Q: A tyrosine sits in a loop of the target, a type 1 pili tip component from Gammaproteobacteria, at a site otherwise made largely of helices and strands. A nanobody is modelled against it.

Target: MTSNLIKNMLADWEQKSTNAKEQVSTSIVLNKADLIKVDALAESYQLPAADLLANLINTALREVEVQIPYVAGTRVIRTEEGDPIYEDIGRTPGYLAAKARLKSGS

Starting nanobody: QVQLVESGGSLVQPGGSLRLSCAASGRTFYIKAMGWFRQAPGKEREFVAAILLPRPITNYADSAKGRFTLSRDNTKNTVYLQMNSLKPDDTAVYYCAADDDLTVSSSESDYDYWGQGTQVTVSS

The two are predicted to dock like this:
Amino acid sequence: MTSNLIKNMLADWEQKSTNAKEQVSTSIVLNKADLIKVDALAESYQLPAADLLANLINTALREVEVQIPYVAGTRVIRTEEGDPIYEDIGRTPGYLAAKARLKSGS
Amino acid sequence: QVQLVESGGSLVQPGGSLRLSCAASGRTFYIKAMGWFRQAPGKEREFVAAILLPRPITNYADSAKGRFTLSRDNTKNTVYLQMNSLKPDDTAVYYCAADDDLTVSSSESDYDYWGQGTQVTVSS
């Protein structure tokens, strides 16, 4: 499943697309070896390295959202096709709440 | 490409119930959120409800809480909106929306994929 996200990202790069949306500048510190890989990919695909790096980060974040574990609590919150659905007591509710607060500003 | 197809819109009497369906097809691997918006004649489109596909998290507009229930198909990329205690004010075209981010936002600008809509009419 994770290979589908990367495969589609590489297909977008062949079409010169990184799907940029609303962007802001920030500073980060990277391992030198990772930056060399980013610059080499940018040269190979003929894309700006900054656009490629931003797209890599976006793709990784999409995978993180898939991989955060569902942790079933004891409270049934609804029924779907006859099956009880339990409250998620893992990290997803807190992540969503934090994301919503940050999107609306302070 | 993702395509969303709504079904189940109908004419119902006040106090009645109706179940809407939205089926996603195409590159659905990335879809993490689905929801419903509605637009009455002469009004702006407004949020009704949204649900995550990989997690059991929902968001309902105040006008929907207690009357509408959003649920998922276990094995398909389909969501259902069960609408109970329908009122004339619920008359609208109901649009299915979806997105590839993990979100249950009430903002229509946060959803990239849209269906063509299904008409719900609550006749007094």

How should I read its variants?

A: Structures and binding effects all come from computation, not experiment. Numbering is sequential along each chain, without an antibody scheme. Mutations are always in the nanobody, and each variant is compared with the baseline, the best design so far.

Q: Are glutamines in place of Arg27 and Arg55, arginine in place of Pro56 and tyrosine in place of Asp112 an improvement or a regression?

A: A large predicted regression. Originally, Arg55 pairs with target Asp88, Pro56 rests on target Tyr70, Ile77 and Ile85, Arg27 touches target Asn8, and Asp112 pairs with target Lys21. The variant cannot be placed reliably, so the cause is unclear.

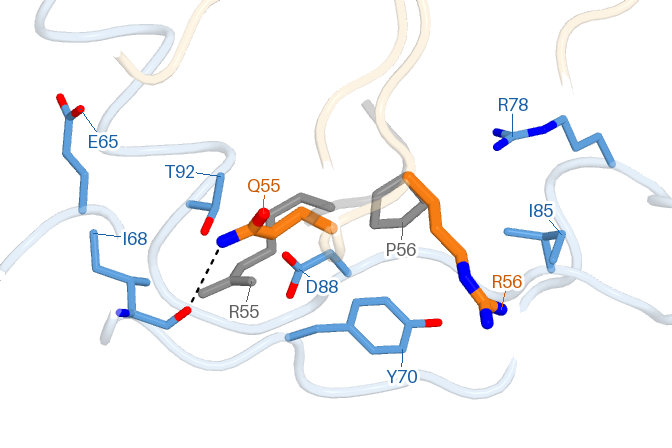
Glutamine 55 and arginine 56 near target Tyr70 and Asp88, with old side chains gray, new ones orange and target residues blue. Throughout, dashed lines are the polar contacts of just the one model drawn; the discussion ignores those that don't recur across predictions.

Q: Which way does serine in place of Arg55 shift affinity?

A: Sharply upward, by prediction, making this the baseline. In CDR2, arginine's salt bridge to target Asp88 and contacts with target Val66, Ile68, Tyr70 and Thr92 give way to a hydrogen bond with Asp88. Nanobody Lys32 also reaches target Arg62's backbone. Perhaps a compact side chain lets the loops settle better.

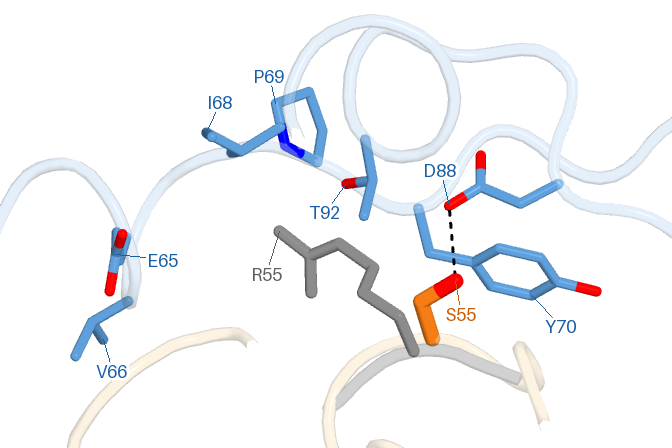
Serine in place of Arg55, near target Tyr70, Asp88 and Thr92.

Q: Which binds more strongly, the baseline or a variant with leucine in place of Tyr30 and arginine in place of Lys32?

A: The baseline, as modelled. In CDR1, Tyr30 lies against target Leu5 and Val66 and hydrogen-bonds to Leu5's backbone, whereas leucine only grazes the target. Arginine keeps target Val66 but loses Glu65 and Arg62. Either loss could matter.

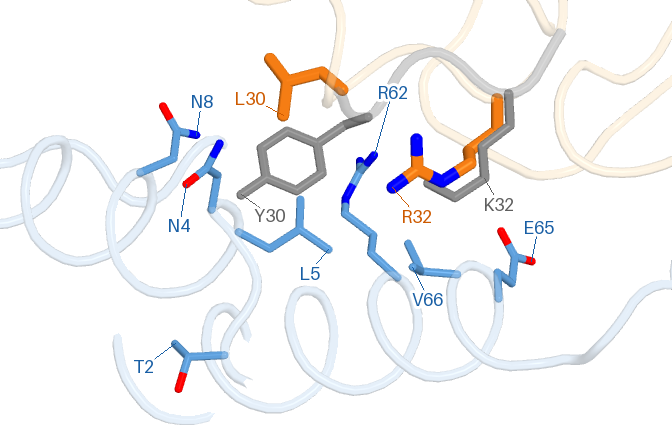
Leucine 30 and arginine 32 near target Leu5, Glu65 and Val66.

Q: Will asparagine in place of Ser55 and phenylalanine in place of Leu102 strengthen engagement?

A: No, predicted binding is far weaker. Asparagine retains the bond to target Asp88. In CDR3, phenylalanine loses leucine's backbone hydrogen bond to target Glu65 and its contact with target Tyr95. The ring may fit poorly between these helices, though it is not tested alone.

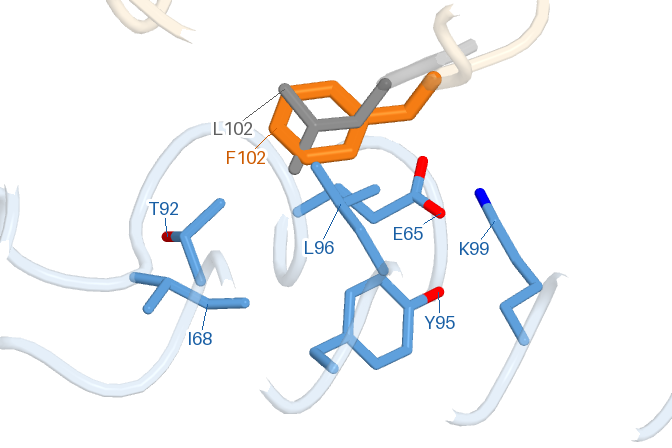
Phenylalanine in place of Leu102, among target Glu65, Tyr95 and Leu96.

Q: Do aspartate in place of Phe29, threonine in place of Pro56, tyrosine in place of Asp101 and phenylalanine in place of Leu102 improve binding?

A: No, they are a big computed step backward. Position 29 trades packing on target Val66 for a hydrogen bond to target Asn8. Threonine bonds to the target backbone but loses Ile77, tyrosine's backbone bonds to target Lys99, and phenylalanine again lacks the bond to target Glu65. The new polar contacts apparently fail to compensate.

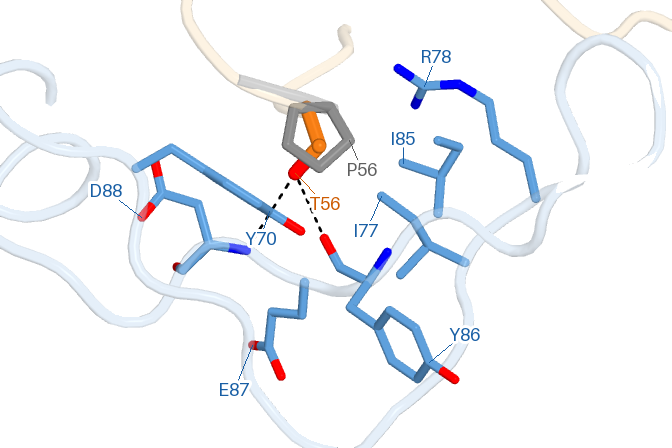
Threonine in place of Pro56, near target Ile77, Tyr86 and Asp88.

Q: Are glutamate in place of Ser55 and asparagine in place of Pro56 bad news?

A: Yes, very bad news for predicted binding. No dependable pose emerges. Glutamate might repel target Asp88, serine's partner, and asparagine lacks proline's nonpolar ring, but both explanations are guesses.

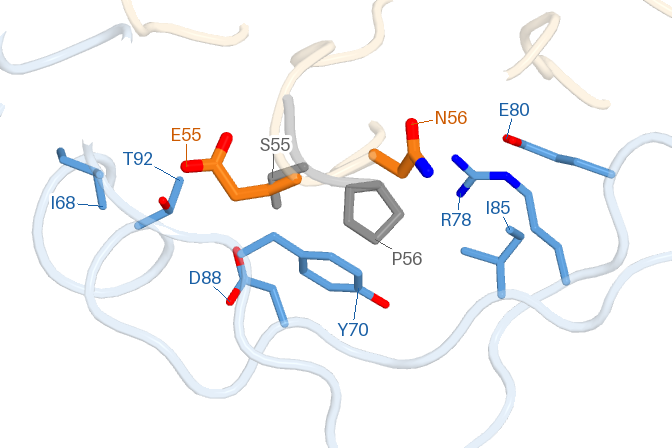
Glutamate 55 and asparagine 56 overlaid on the baseline pose, near target Tyr70 and Asp88.

Q: Is phenylalanine in place of Pro56 an improvement or a regression?

A: A large modelled regression. It keeps target Tyr70, Ile85 and the backbone bond to Arg78, but loses Ile77, while nanobody Ser55 loses its bond to target Asp88. Hydrophobicity alone seems insufficient; proline's compact, rigid shape probably matters.

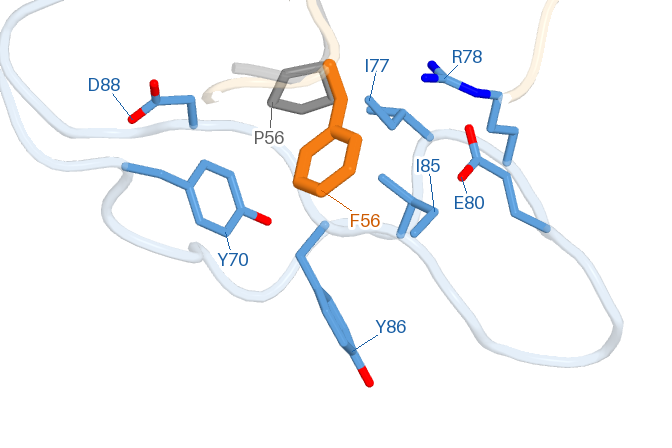
Phenylalanine in place of Pro56, near target Tyr70, Ile77 and Ile85.

Q: Where do leucine in place of Lys32 and lysine in place of Pro54 move affinity?

A: Upward in the prediction, and both join the baseline. Leucine gives up the bond to target Arg62 but still packs against target Glu65 and Val66, plausibly suiting the nonpolar valine. Position 54 only brushes the target, before and after. Nanobody Ser71 gains a hydrogen bond to target Glu81. Neither mutation can be credited separately.

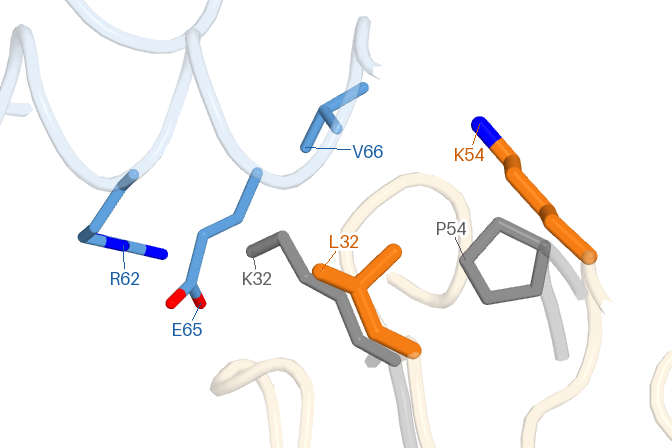
Leucine 32 and lysine 54, with target Arg62, Glu65 and Val66.

Q: How do valine in place of Ile31 and glutamate in place of Asp100 rank against the baseline?

A: They look equivalent in predicted strength, so neither is kept. Position 31 makes no lasting contact either way, and either acid at 100 pairs with target Arg62.

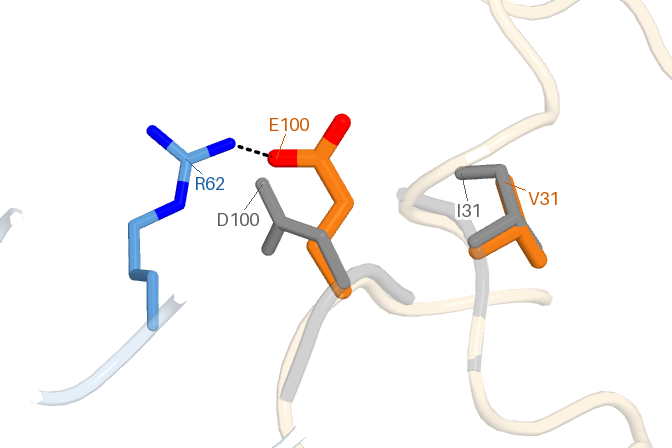
Valine 31 and glutamate 100, with target Arg62.

Q: Will glutamate in place of Asp101 and aspartate in place of Ser107 tighten binding?

A: No, expected binding is about the same, and the baseline stays. Asp101 sits near the like-charged target Glu65, which glutamate merely skims. Position 107 has no steady partner before or after.

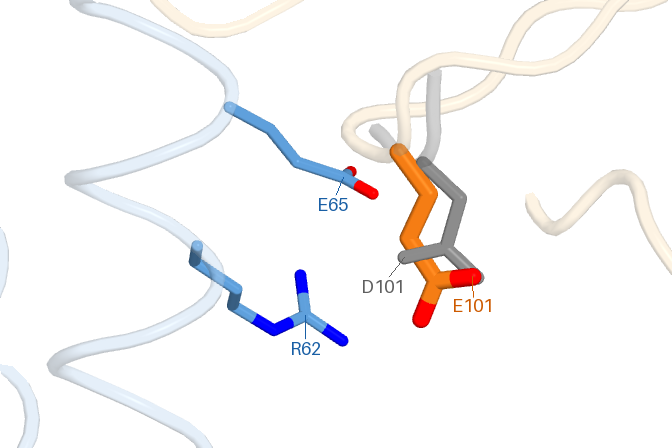
Glutamate in place of Asp101, near target Arg62 and Glu65.

Q: Do glycine in place of Phe29, asparagine in place of Tyr30, leucine in place of Pro56 and phenylalanine in place of Asp112 improve matters?

A: No, predicted binding falls steeply. Removing the CDR1 rings loses their packing on target Val66, leucine misses target Tyr70 and Ile77, and the salt bridge to target Lys21 disappears. The losses are too widespread to apportion.

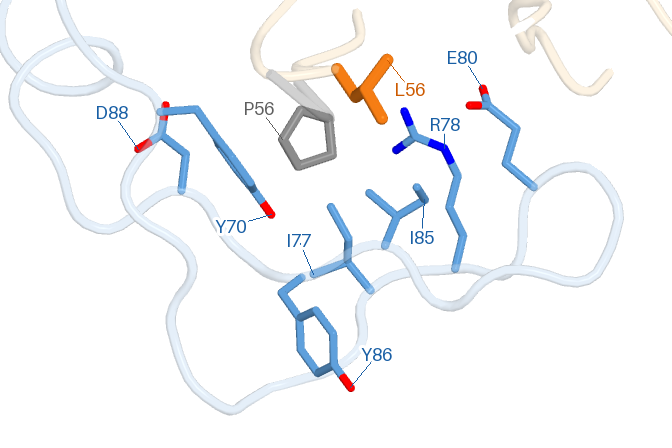
Leucine in place of Pro56, near target Tyr70, Ile77 and Ile85.

Q: Is glutamine in place of Pro56 bad news?

A: Yes, modelled binding weakens. Glutamine keeps target Ile77 and the backbone bond to Arg78, but exchanges target Tyr70 and Ile85 for Glu87 and Asp88. A flexible polar chain seems to cover this nonpolar patch less well.

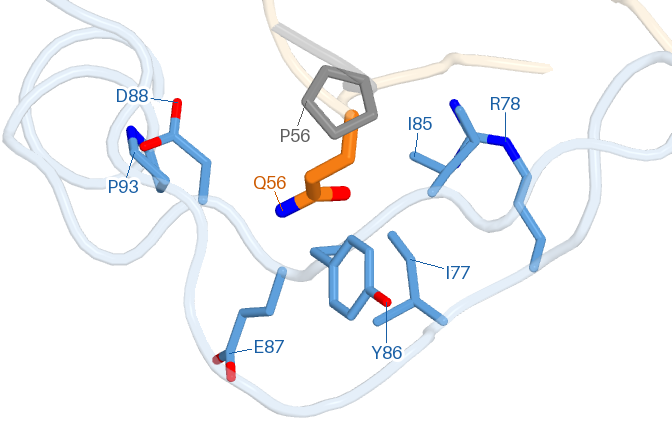
Glutamine in place of Pro56, near target Ile77, Glu87 and Asp88.

Q: Are arginines in place of Phe29 and Pro56, tryptophan in place of Tyr30 and glycine in place of Ser55 a gain or a loss?

A: A large predicted loss. Positions 29 and 30 leave target Val66, glycine has no hydroxyl for target Asp88, and Arg56 misses target Tyr70 and Ile77. Framework Arg72 also loses its salt bridge to target Glu80, suggesting that the disturbance spreads.

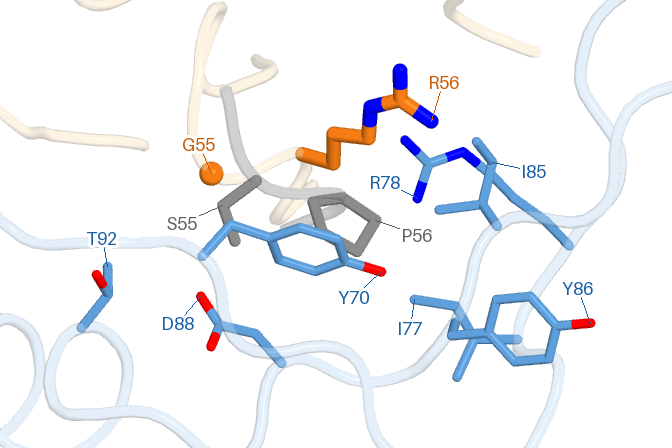
Glycine 55 and arginine 56 near target Tyr70, Ile85 and Asp88.

Q: Which way do glutamate in place of Asp100 and aspartate in place of Ser107 shift affinity?

A: Neither way, by prediction, so the baseline stands. The salt bridge to target Arg62 survives and position 107 still finds no partner. Charge at 100 seems to count more than length.

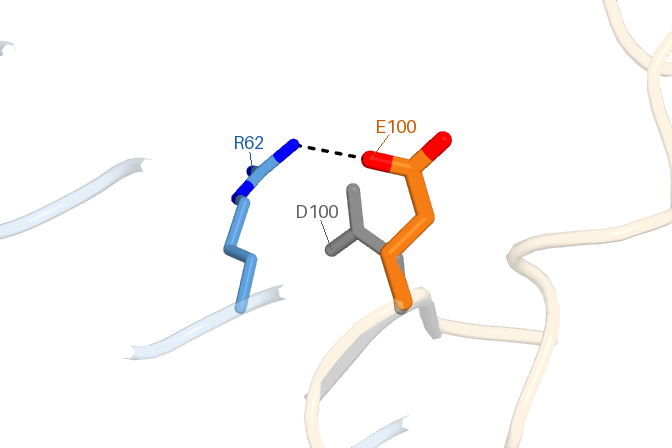
Glutamate in place of Asp100, beside target Arg62.

Q: Which is stronger, the baseline or a variant with valine in place of Asp99, glutamates in place of Asp100 and Asp101, and aspartate in place of Thr103?

A: The variant is predicted to be stronger and becomes the baseline. Glu101, though near target Glu65, now pairs with target Lys99 and Lys103. Asp103 also pairs with that Lys103, which nanobody Asp110 releases. Glu100 keeps target Arg62, and position 99 has no steady contact. Acids facing a lysine-bearing helix plausibly help, but both glutamates appeared earlier without a gain, so credit belongs to the combination.

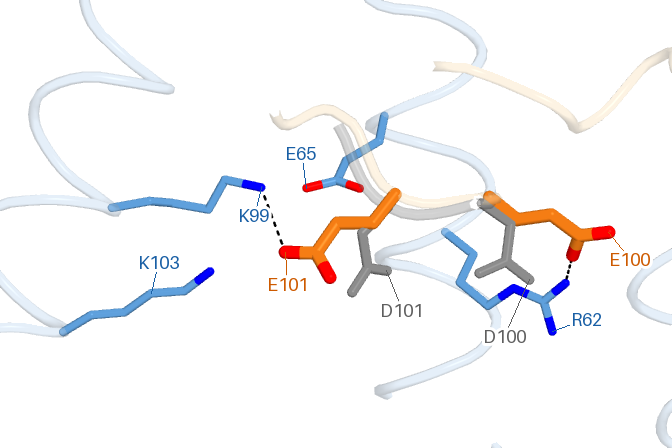
Glutamates 100 and 101 near target Arg62, Glu65, Lys99 and Lys103.

Q: Will arginine in place of Tyr30, asparagine in place of Ser55, isoleucine in place of Leu102 and serine in place of Asp103 strengthen engagement?

A: No, computed binding weakens. Arginine abandons target Leu5 and Val66 and approaches the like-charged target Arg62. Nanobody positions 101 and 103 lose their salt bridges to target Lys103. Isoleucine preserves leucine's contacts and asparagine still bonds to target Asp88, so those two look less suspect.

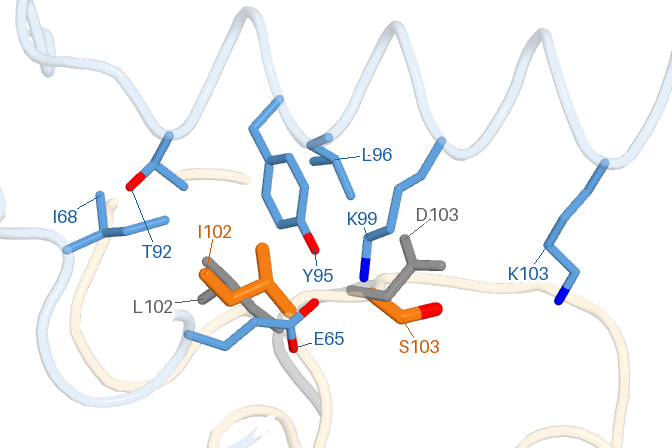
Isoleucine 102 and serine 103 near target Tyr95, Leu96 and Lys103.

Q: Which design comes out best?

A: The one carrying Leu32, Lys54, Ser55, Val99, Glu100, Glu101 and Asp103, predicted to bind far better than the start.

Final nanobody: QVQLVESGGSLVQPGGSLRLSCAASGRTFYILAMGWFRQAPGKEREFVAAILLKSPITNYADSAKGRFTLSRDNTKNTVYLQMNSLKPDDTAVYYCAAVEELDVSSSESDYDYWGQGTQVTVSS

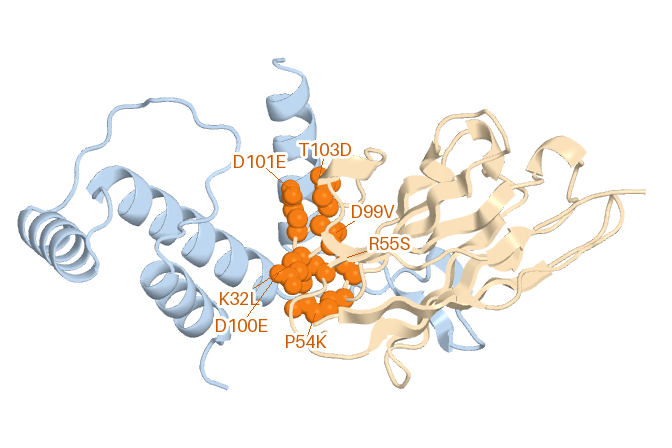
The final complex, with the target pale blue, the nanobody pale orange and side chains differing from the start as orange spheres.

Q: What does this target want from a binder?

A: In CDR2, the predictions favor serine at 55, hydrogen-bonded to target Asp88, and proline at 56, the only residue seen to cover target Tyr70, Ile77 and Ile85 together. Nanobody Ile57 and Leu102 pack around target Thr92 and Leu96, with Leu102's backbone bonded to target Glu65 and Lys99.

They also favor CDR1 rings at 29 and 30 and leucine at 32 around target Val66, and CDR3 acids at 100, 101 and 103 facing target Arg62, Lys99 and Lys103. Framework Arg19, Ser71 and Arg72 meet target Glu80 and Glu81, though none is varied.

Above all, they argue against replacing Pro56 or keeping arginine at 55. Replacing Phe29 or Tyr30, or putting phenylalanine at 102, also looks unfavorable, though that evidence comes only from combined mutations.